Side-chain changes in a nanobody against a Streptomyces protein

Target, the peptidoglycan binding-like domain-containing protein from Streptomyces: MTYRSHLAAVLTTVALVGGTLATAGPAQAAPNVPNISKGSGNRAGVLCVQRGVNNWAQRTGQGRPLVEDKLFGSKTEAWVKKFQRASRLSVDGIVGKNTGNSILDNLTNDGTWRSACYGYIPSTRR

Starting nanobody (VHH), numbered sequentially along the chain: QVQLQESGGGLVQAGGSLRLSCAASGNTSNLDLMGWYRQAPGKEREFVAAINLGGNTEYADSVKGRFTISRDNAKNTVYLQMNSLKPEDTAVYYCASILLDYWGQGTQVTVSS

A model of the two together, with the target as the first chain:
């Protein structure tokens, strides 16, 4: 997972104990990714959004409606709104941290897409 | 800059097998999620398979059980073993660095009945 080496780890220096520096390794901090919405230049993030929405749509019987083309256009925005409504999120077509959490939850958890997408999606996930 | 070069395409009878290779060259140090897409005439490009740096894989439903993606990180090469080929598998197959938007030029696979 060397790609995530560019994400600054949040160092928490909580426990210094007697003469020997014992640095608790930092918990992986959530990446500070800006919101993703129509016209976004974050092409990797847009792909991840499109795939997460498609996975949700497929699981719920709606097929895979989005072309995974890395272009956040009107169709992607419309389906993000459908996704947000189904997920009880603010229906604004904007992928912020809360929508990003739900997107990551709809990527496969076998390590293939979710781990690769983690650094491109706004989220509070660890 | 990364260049991806596919090889191994060709004409094969239904039920046959092919193995595609994708060699990466250039600044390859950060290639993680790699994969194969395909595009049949008149259709949109579709996902086939992906593999991350750790070796985790994912497949489109239409190819599960027939295709196997693998990688050799020392050679910067990704492979697609395609077994039990069907005429519906006929397409141009593209290797990609999926998130970083690097693509090969494609290799033609034609499956005759």
């Amino acid at each position: 997972m060397t790609y995530r080496s560019h994400l600054a780890a949040v160092l928490t220096t909580v426990a210094l104990v007697g003469g020997t520096l014992a640095t608790a390794g930092p918990a992986q901090a959530a990446p500070n990714v800006p919101n993703i919405s129509k016209g976004s230049g974050n092409r990797a993030g847009v792909l991840c959004v499109q795939r997460g929405v498609n996975n949700w749509a497929q699981r719920t019987g709606q097929g895979r409606p989005l072309v995974e083309d890395k272009l956040f256009g009107s169709k992607t925005e419309a389906w993000v709104k459908k996704f947000q409504r189904a997920s009880r999120l603010s229906v604004d077509g904007i992928v912020g941290k809360n929508t990003g959490n739900s997107i990551l939850d709809n990527l496969t958890n076998d390590g293939t897409w979710r781990s690769a997408c983690y650094g491109y999606i706004p989220s509070t996930r660890r | 800059q990364v260049q991806l070069q596919e090889s191994g395409g060709g004409l094969v009878q239904a039920g046959g097998s092919l193995r595609l290779s994708c060699a990466a060259s250039g600044n390859t140090s950060n290639l993680d999620l790699m994969g194969w897409y395909r595009q049949a005439p008149g259709k949109e490009r579709e996902f086939v398979a992906a593999i991350n740096l750790g070796g985790n894989t994912e497949y489109a439903d239409s190819v599960k059980g027939r295709f196997t993606i693998s990688r050799d990180n020392a050679k910067n090469t990704v492979y697609l073993q395609m077994n039990s080929l069907k005429p519906e598998d006929t397409a141009v197959y593209y290797c990609a660095s999926i998130l970083l938007d690097y693509w090969g030029q494609g290799t033609q696979v034609t499956v005759s009945s």

All complexes here were modelled, and the binding outcomes were predicted from them rather than measured.

Candidate 1. The CDR3 change I98Y underperformed the starting design in silico by a wide margin. The binder's Ile98 had rested against target Trp113 while its backbone hydrogen-bonded to target Lys70. With tyrosine there, the nanobody could not be placed reliably on the target, which suggested that a large phenol ring did not fit the space beside the tryptophan. The starting design remained the incumbent.

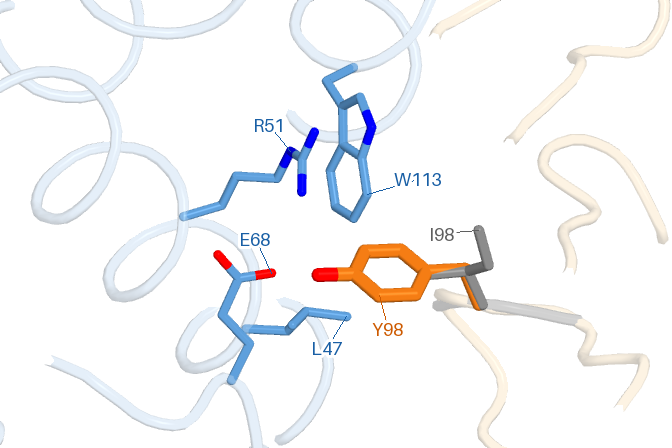
I98Y overlaid on the earlier pose, with the old side chain in gray, the new one in orange, and target Leu47, Arg51, Glu68 and Trp113 in blue. These views use one predicted model apiece and draw its polar contacts as dashes; the text follows the consensus of the predictions, so the two can differ.

Candidate 2. N52S and N56H, made together in CDR2, performed about level with the incumbent in silico. The binder's Asn52 had hydrogen-bonded to the backbone of target Gly111, whereas Ser52 lay against target Thr112. His56 touched that threonine as Asn56 had, and binder Leu33 lost contact with it. These small shifts apparently cancelled or mattered little, and neither change was kept.

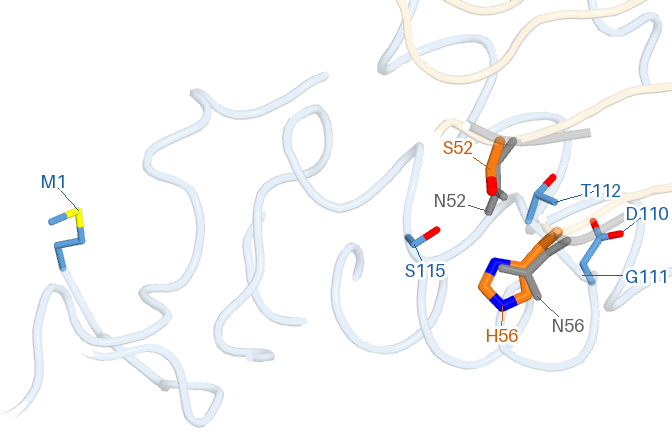
N52S and N56H, shown with target Asp110, Gly111, Thr112 and Ser115.

Candidate 3. With T57A and E58T in CDR2, the nanobody outperformed the incumbent in silico. Binder position 57 kept its hydrogen bond to target Thr112, which ran through the main chain. Binder Glu58 had formed a salt bridge with target Arg51 and a hydrogen bond to Thr108, but had also sat near the like charge of target Asp110. Thr58 instead hydrogen-bonded to target Thr112 and leaned on Trp113, while binder Asn56 gained a backbone hydrogen bond to Thr112. Less repulsion and a closer fit of the loop may have outweighed the lost salt bridge, though neither change was tested alone. Both were carried forward.

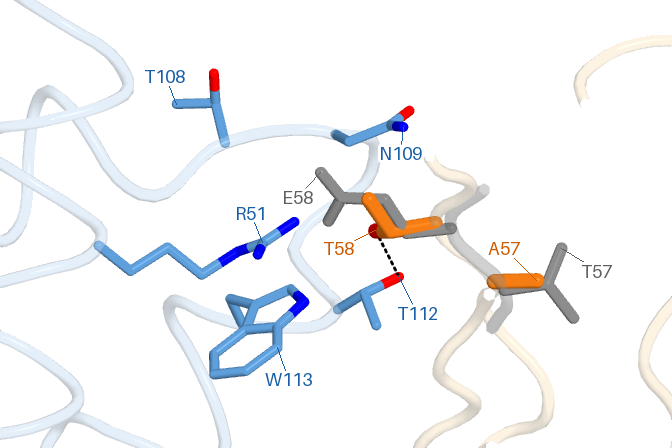
T57A and E58T, shown with target Arg51, Thr108, Thr112 and Trp113.

Candidate 4. L99Q, in CDR3, heavily underperformed the new incumbent in silico. The binder's Leu99 had nestled among target Ala44, Leu47, Cys48, Ala116 and Tyr120, a largely nonpolar pocket formed by helices. The glutamine variant gave no dependable binding arrangement. Burying an amide there would probably have cost its hydrogen bonds to water with little in return.

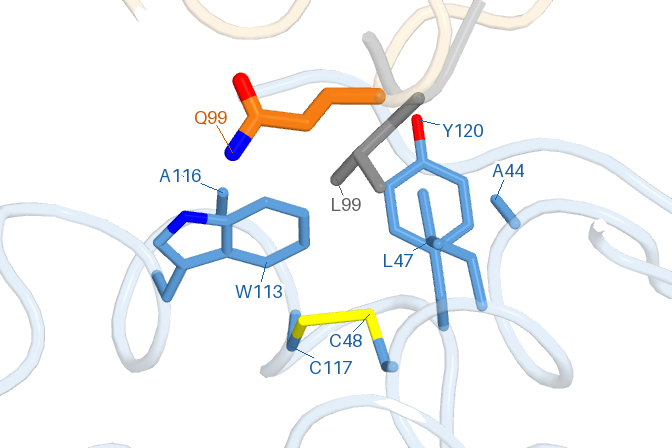
L99Q among target Ala44, Leu47, Cys48, Ala116 and Tyr120.

Candidate 5. At the same position, L99V underperformed in silico by a large margin, and its placement on the target was uncertain. Valine is hydrophobic like leucine, but it is a carbon shorter and branches next to the backbone. It may have been unable to span the pocket from target Leu47 to Tyr120 as the binder's leucine had.

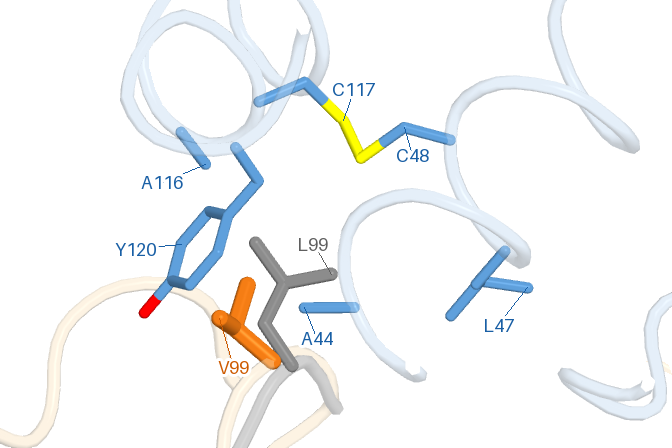
L99V overlaid on the earlier pose, with target Leu47, Cys48, Ala116 and Tyr120.

Candidate 6. The L99I variant greatly underperformed the incumbent in silico, and no trustworthy complex emerged. Isoleucine matches leucine in size and nearly in hydrophobicity, differing in where the side chain branches. Together with the glutamine and valine results, this implied that the target pocket selected for shape as well as nonpolar character. The binder kept Leu99.

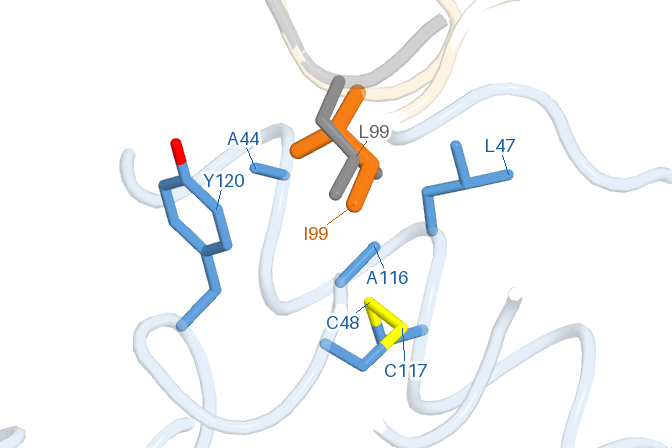
L99I beside target Ala44, Leu47, Cys48, Cys117 and Tyr120.

Candidate 7. Y59F, in CDR2, roughly matched the incumbent in silico. Neither tyrosine nor phenylalanine at binder position 59 made a lasting contact with the target, so the hydroxyl that was removed seemed to have no part in the interface. The change was not adopted.

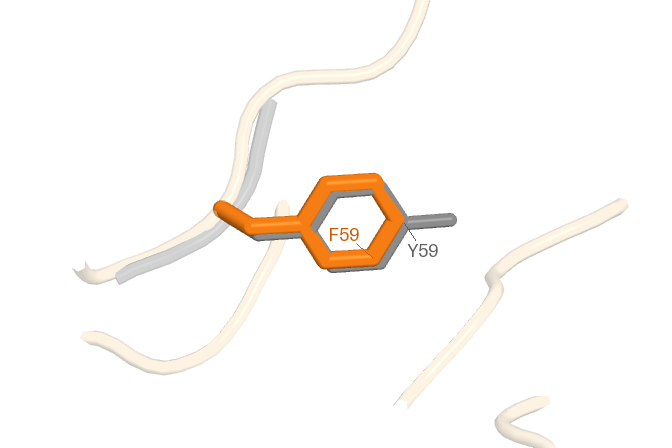
Y59F, with no target residue near enough to be drawn.

Candidate 8. Combining T58P in CDR2 with L100F in CDR3 gave a nanobody that underperformed severely in silico. Binder Thr58 had hydrogen-bonded to target Thr112 and touched Trp113, while binder Leu100 had only grazed target Tyr120. The variant had no well-defined position on the target. Proline would remove the hydroxyl and constrain the backbone, but the added bulk of phenylalanine could also have contributed.

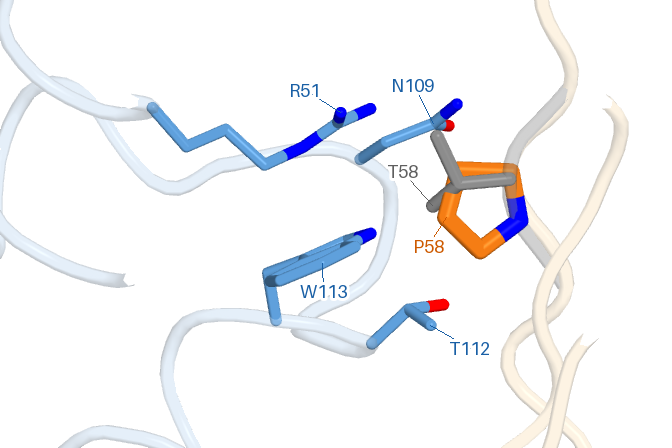
T58P overlaid on the earlier pose, with target Arg51, Asn109, Thr112 and Trp113.

Candidate 9. On its own, T58Y underperformed the incumbent in silico by a long way. The small threonine had fitted against target Thr112 and Trp113, and no reliable contacts could be assigned to its replacement. Tyrosine also carries a hydroxyl, but at the far end of a rigid ring, so it probably crowded the site and could not reproduce the hydrogen bond.

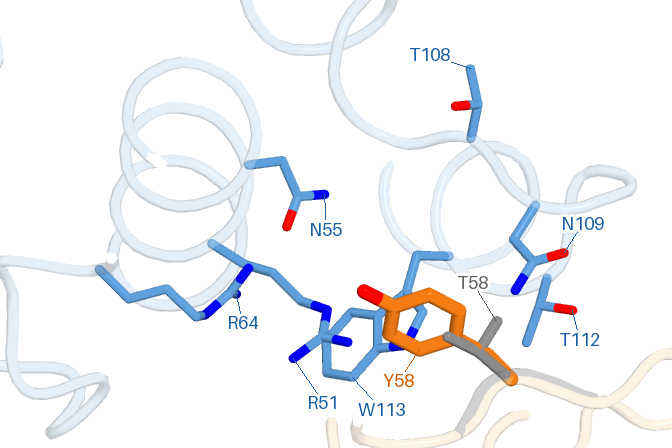
T58Y overlaid on the earlier pose, with target Arg51, Asn55, Arg64, Thr112 and Trp113.

Candidate 10. The pair N56H and I98F strongly underperformed in silico, leaving the binding mode unresolved. In the incumbent, binder Asn56 lay against target Thr112 and bonded to it through the backbone, and binder Ile98 lay against target Trp113. Suspicion fell mainly on the phenylalanine, since His56 had been tolerated in candidate 2 and an aromatic ring at 98 had not been in candidate 1. This pairing could not separate the effects, however.

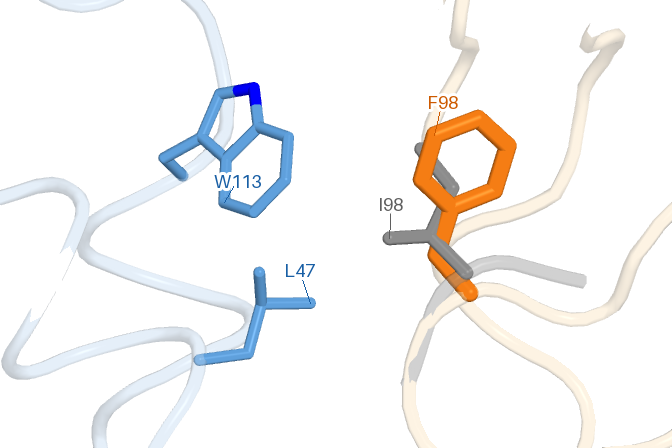
I98F next to target Leu47 and Trp113.

Candidate 11. T58I in CDR2 and D101S in CDR3 together underperformed the incumbent drastically in silico. The binder's Asp101 had formed salt bridges with target Arg43 and Lys70, which a neutral serine could not replace. Isoleucine at 58 lacked the hydroxyl suited to hydrogen bonding with target Thr112. Either loss might have explained why the variant found no convincing fit.

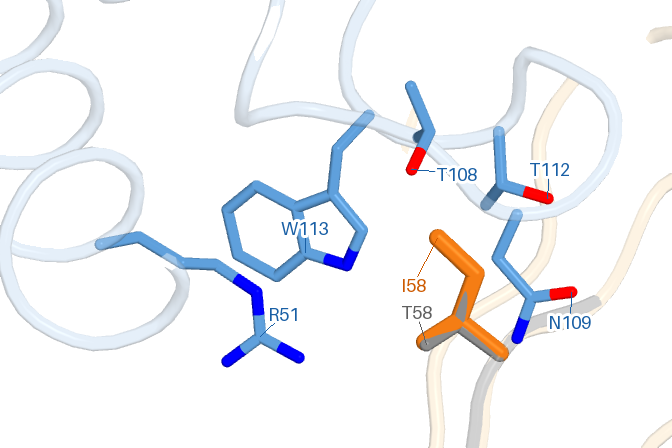
T58I overlaid on the earlier pose, with target Arg51, Thr108, Thr112 and Trp113.

Candidate 12. The single change T58D outperformed the incumbent in silico by a wide margin. Binder Asp58 gave up the threonine's hydrogen bond to target Thr112, but sat against both Thr112 and Trp113, hydrogen-bonded to Trp113 and formed a salt bridge with target Arg51. The original Glu58 had also reached Arg51, at the price of approaching target Asp110. Aspartate, one methylene shorter, appeared to recover the charge pair without that repulsion while staying compact enough to fit beside the tryptophan. This candidate became the incumbent, carrying Ala57 and Asp58.

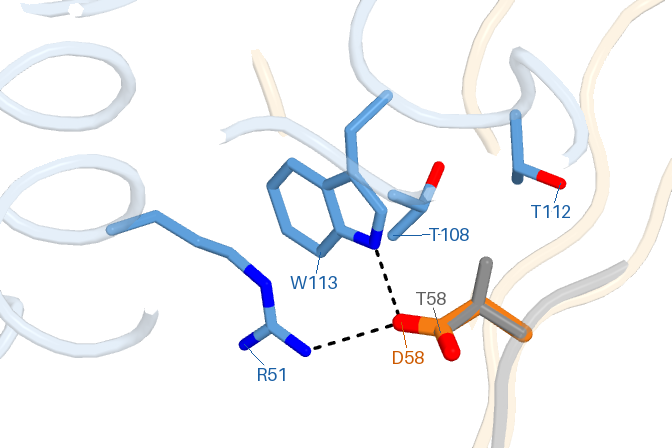
T58D, shown with target Arg51, Thr108, Thr112 and Trp113.

Candidate 13. In CDR1, N30Y underperformed the new incumbent in silico. Binder position 30 had no persistent contact with the target as either asparagine or tyrosine, so the contacts did not explain the decline. Asn30 was retained.

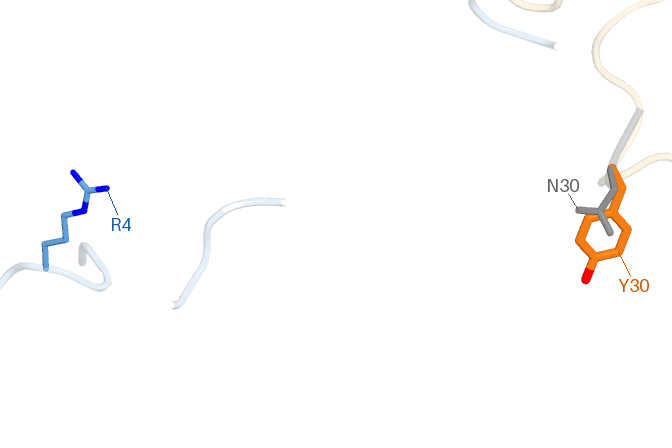
N30Y, shown with target Arg4.

Candidate 14. In CDR3, L100E outperformed the incumbent in silico. Binder Glu100 only brushed target Tyr120, just as Leu100 had, so no new contact accounted for the gain. A charged side chain may have suited a position at the interface edge, or complemented the site's arginines and lysine from a distance, but both ideas were conjecture. Glu100 joined Ala57 and Asp58 in the incumbent.

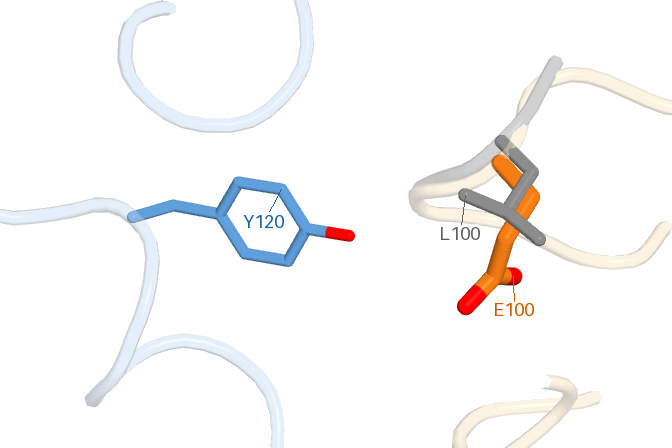
L100E, shown with target Tyr120.

Candidate 15. Set against that incumbent, I98L underperformed sharply in silico. Binder Leu98 kept both the backbone hydrogen bond to target Lys70 and the contact with target Trp113, leaving the size of the loss unexplained. One possibility was that isoleucine's branch next to the backbone helped to shape CDR3, since leucine, tyrosine and phenylalanine all lack it. Ile98 stayed.

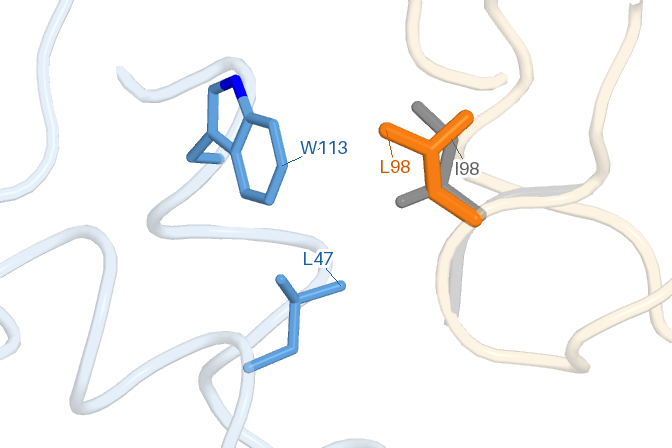
I98L next to target Leu47 and Trp113.

Candidate 16. A variant carrying A50G in CDR2 and D101Y in CDR3 greatly underperformed in silico and could not be positioned with any certainty. Glycine removed the methyl group with which binder Ala50 had touched target Trp113. Tyrosine replaced the charge that had paired binder Asp101 with target Arg43 and Lys70. As in candidate 11, the result was consistent with a need for those salt bridges, but the accompanying change prevented a firm conclusion.

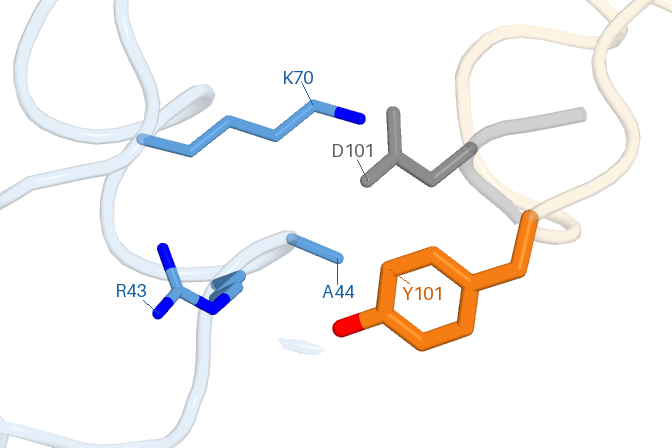
D101Y beside target Arg43, Ala44 and Lys70.

Candidate 17. L33I in CDR1, together with D58W, underperformed the incumbent in silico by a large margin, and the modelled complex was unreliable. Binder Leu33 had lain across target Thr112, Trp113 and Ala116, so both changes altered residues that met the same threonine and tryptophan. A bulky, uncharged indole at 58 could not preserve the salt bridge to target Arg51 and probably lacked room. The effect of the different branching at 33 remained unknown.

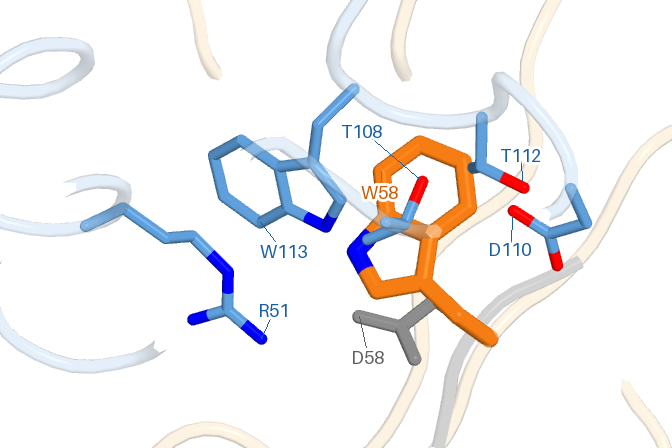
D58W overlaid on the earlier pose, with target Arg51, Asp110, Thr112 and Trp113.

Candidate 18. With D58R, the nanobody heavily underperformed in silico and settled into no clear binding mode. The change put a long, positive side chain where the binder's aspartate had paired with target Arg51 and hydrogen-bonded to Trp113. Repulsion and crowding were both plausible causes, and nearby target Asp110 evidently offered no adequate alternative partner.

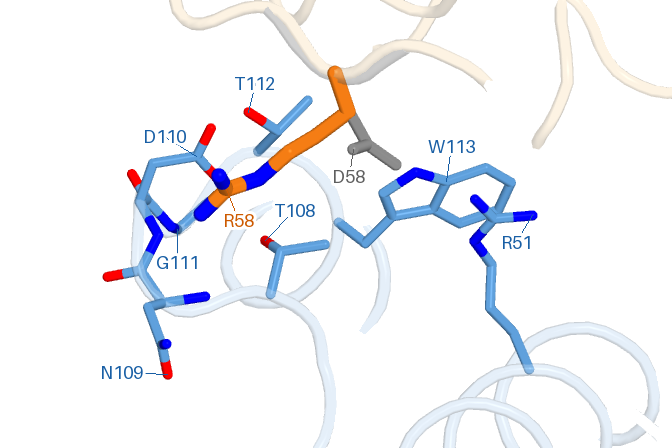
D58R overlaid on the earlier pose, with target Arg51, Thr108, Asp110 and Trp113.

Candidate 19. D58N underperformed the incumbent severely in silico, with no dependable placement on the target. Asparagine has nearly the shape of aspartate but no charge, which pointed to the salt bridge with target Arg51 as a major part of the advantage of binder Asp58. Charge was not the whole explanation, because neutral threonine had supported a defined complex, perhaps through its own hydrogen bond to target Thr112. Asp58 was retained.

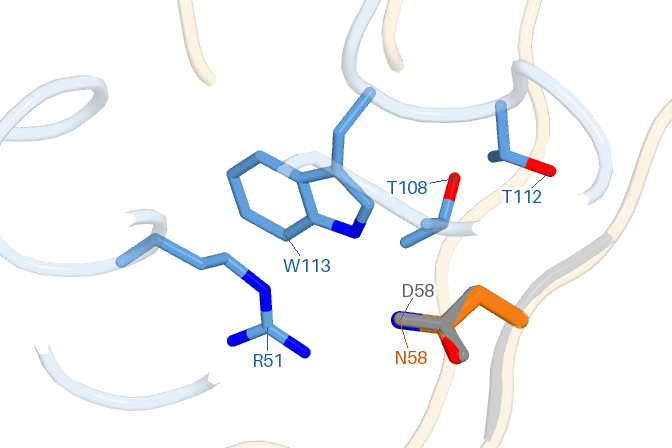
D58N overlaid on the earlier pose, with target Arg51, Thr108, Thr112 and Trp113.

The best design overall was candidate 14, which differed from the start by T57A, E58D and L100E. It far outperformed the starting nanobody in silico, and its interface was predicted with confidence.

Final nanobody sequence: QVQLQESGGGLVQAGGSLRLSCAASGNTSNLDLMGWYRQAPGKEREFVAAINLGGNADYADSVKGRFTISRDNAKNTVYLQMNSLKPEDTAVYYCASILEDYWGQGTQVTVSS

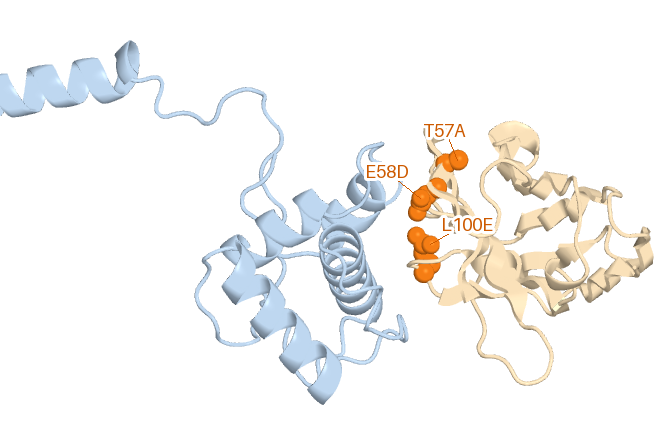
The whole final complex, with the target in pale blue, the binder in pale orange and the side chains that differ from the start as orange spheres.

The predictions favored a binder that surrounded target Trp113 and filled the neighboring helical pocket. Binder Leu33, Phe47, Ala50, Asp58 and Ile98 all met the tryptophan, and at 98 isoleucine was strongly preferred to leucine or tyrosine. Binder Leu99 occupied the pocket lined by target Ala44, Leu47, Cys48, Ala116, Cys117 and Tyr120, where glutamine, valine and even isoleucine were poor substitutes. Alongside this core, binder Asn52, Asn56 and Ala57 held target Thr112 through hydrogen bonds involving the backbone. Asn52 also bonded to target Ser115, binder Asp61 bonded to target Gln58, and binder Asp32 touched target Ala116.

The predictions also favored short acidic side chains facing the target's positive charges. The clearest case was binder Asp58, which reached target Arg51 without the close approach to Asp110 seen with glutamate. Binder Asp101, paired with target Arg43 and Lys70, looked worth preserving, although it was only ever replaced alongside another change. Glutamate was preferred to leucine at 100, and asparagine to tyrosine at 30, for reasons the contacts did not reveal, while Y59F and the N52S and N56H pair made little difference. For predicted binding, the changes to avoid were bulky or positive residues at 58, removal of the charge at 58 and probably at 101, and reshaping of the aliphatic side chains at 98 and 99, even by a swap between isomers.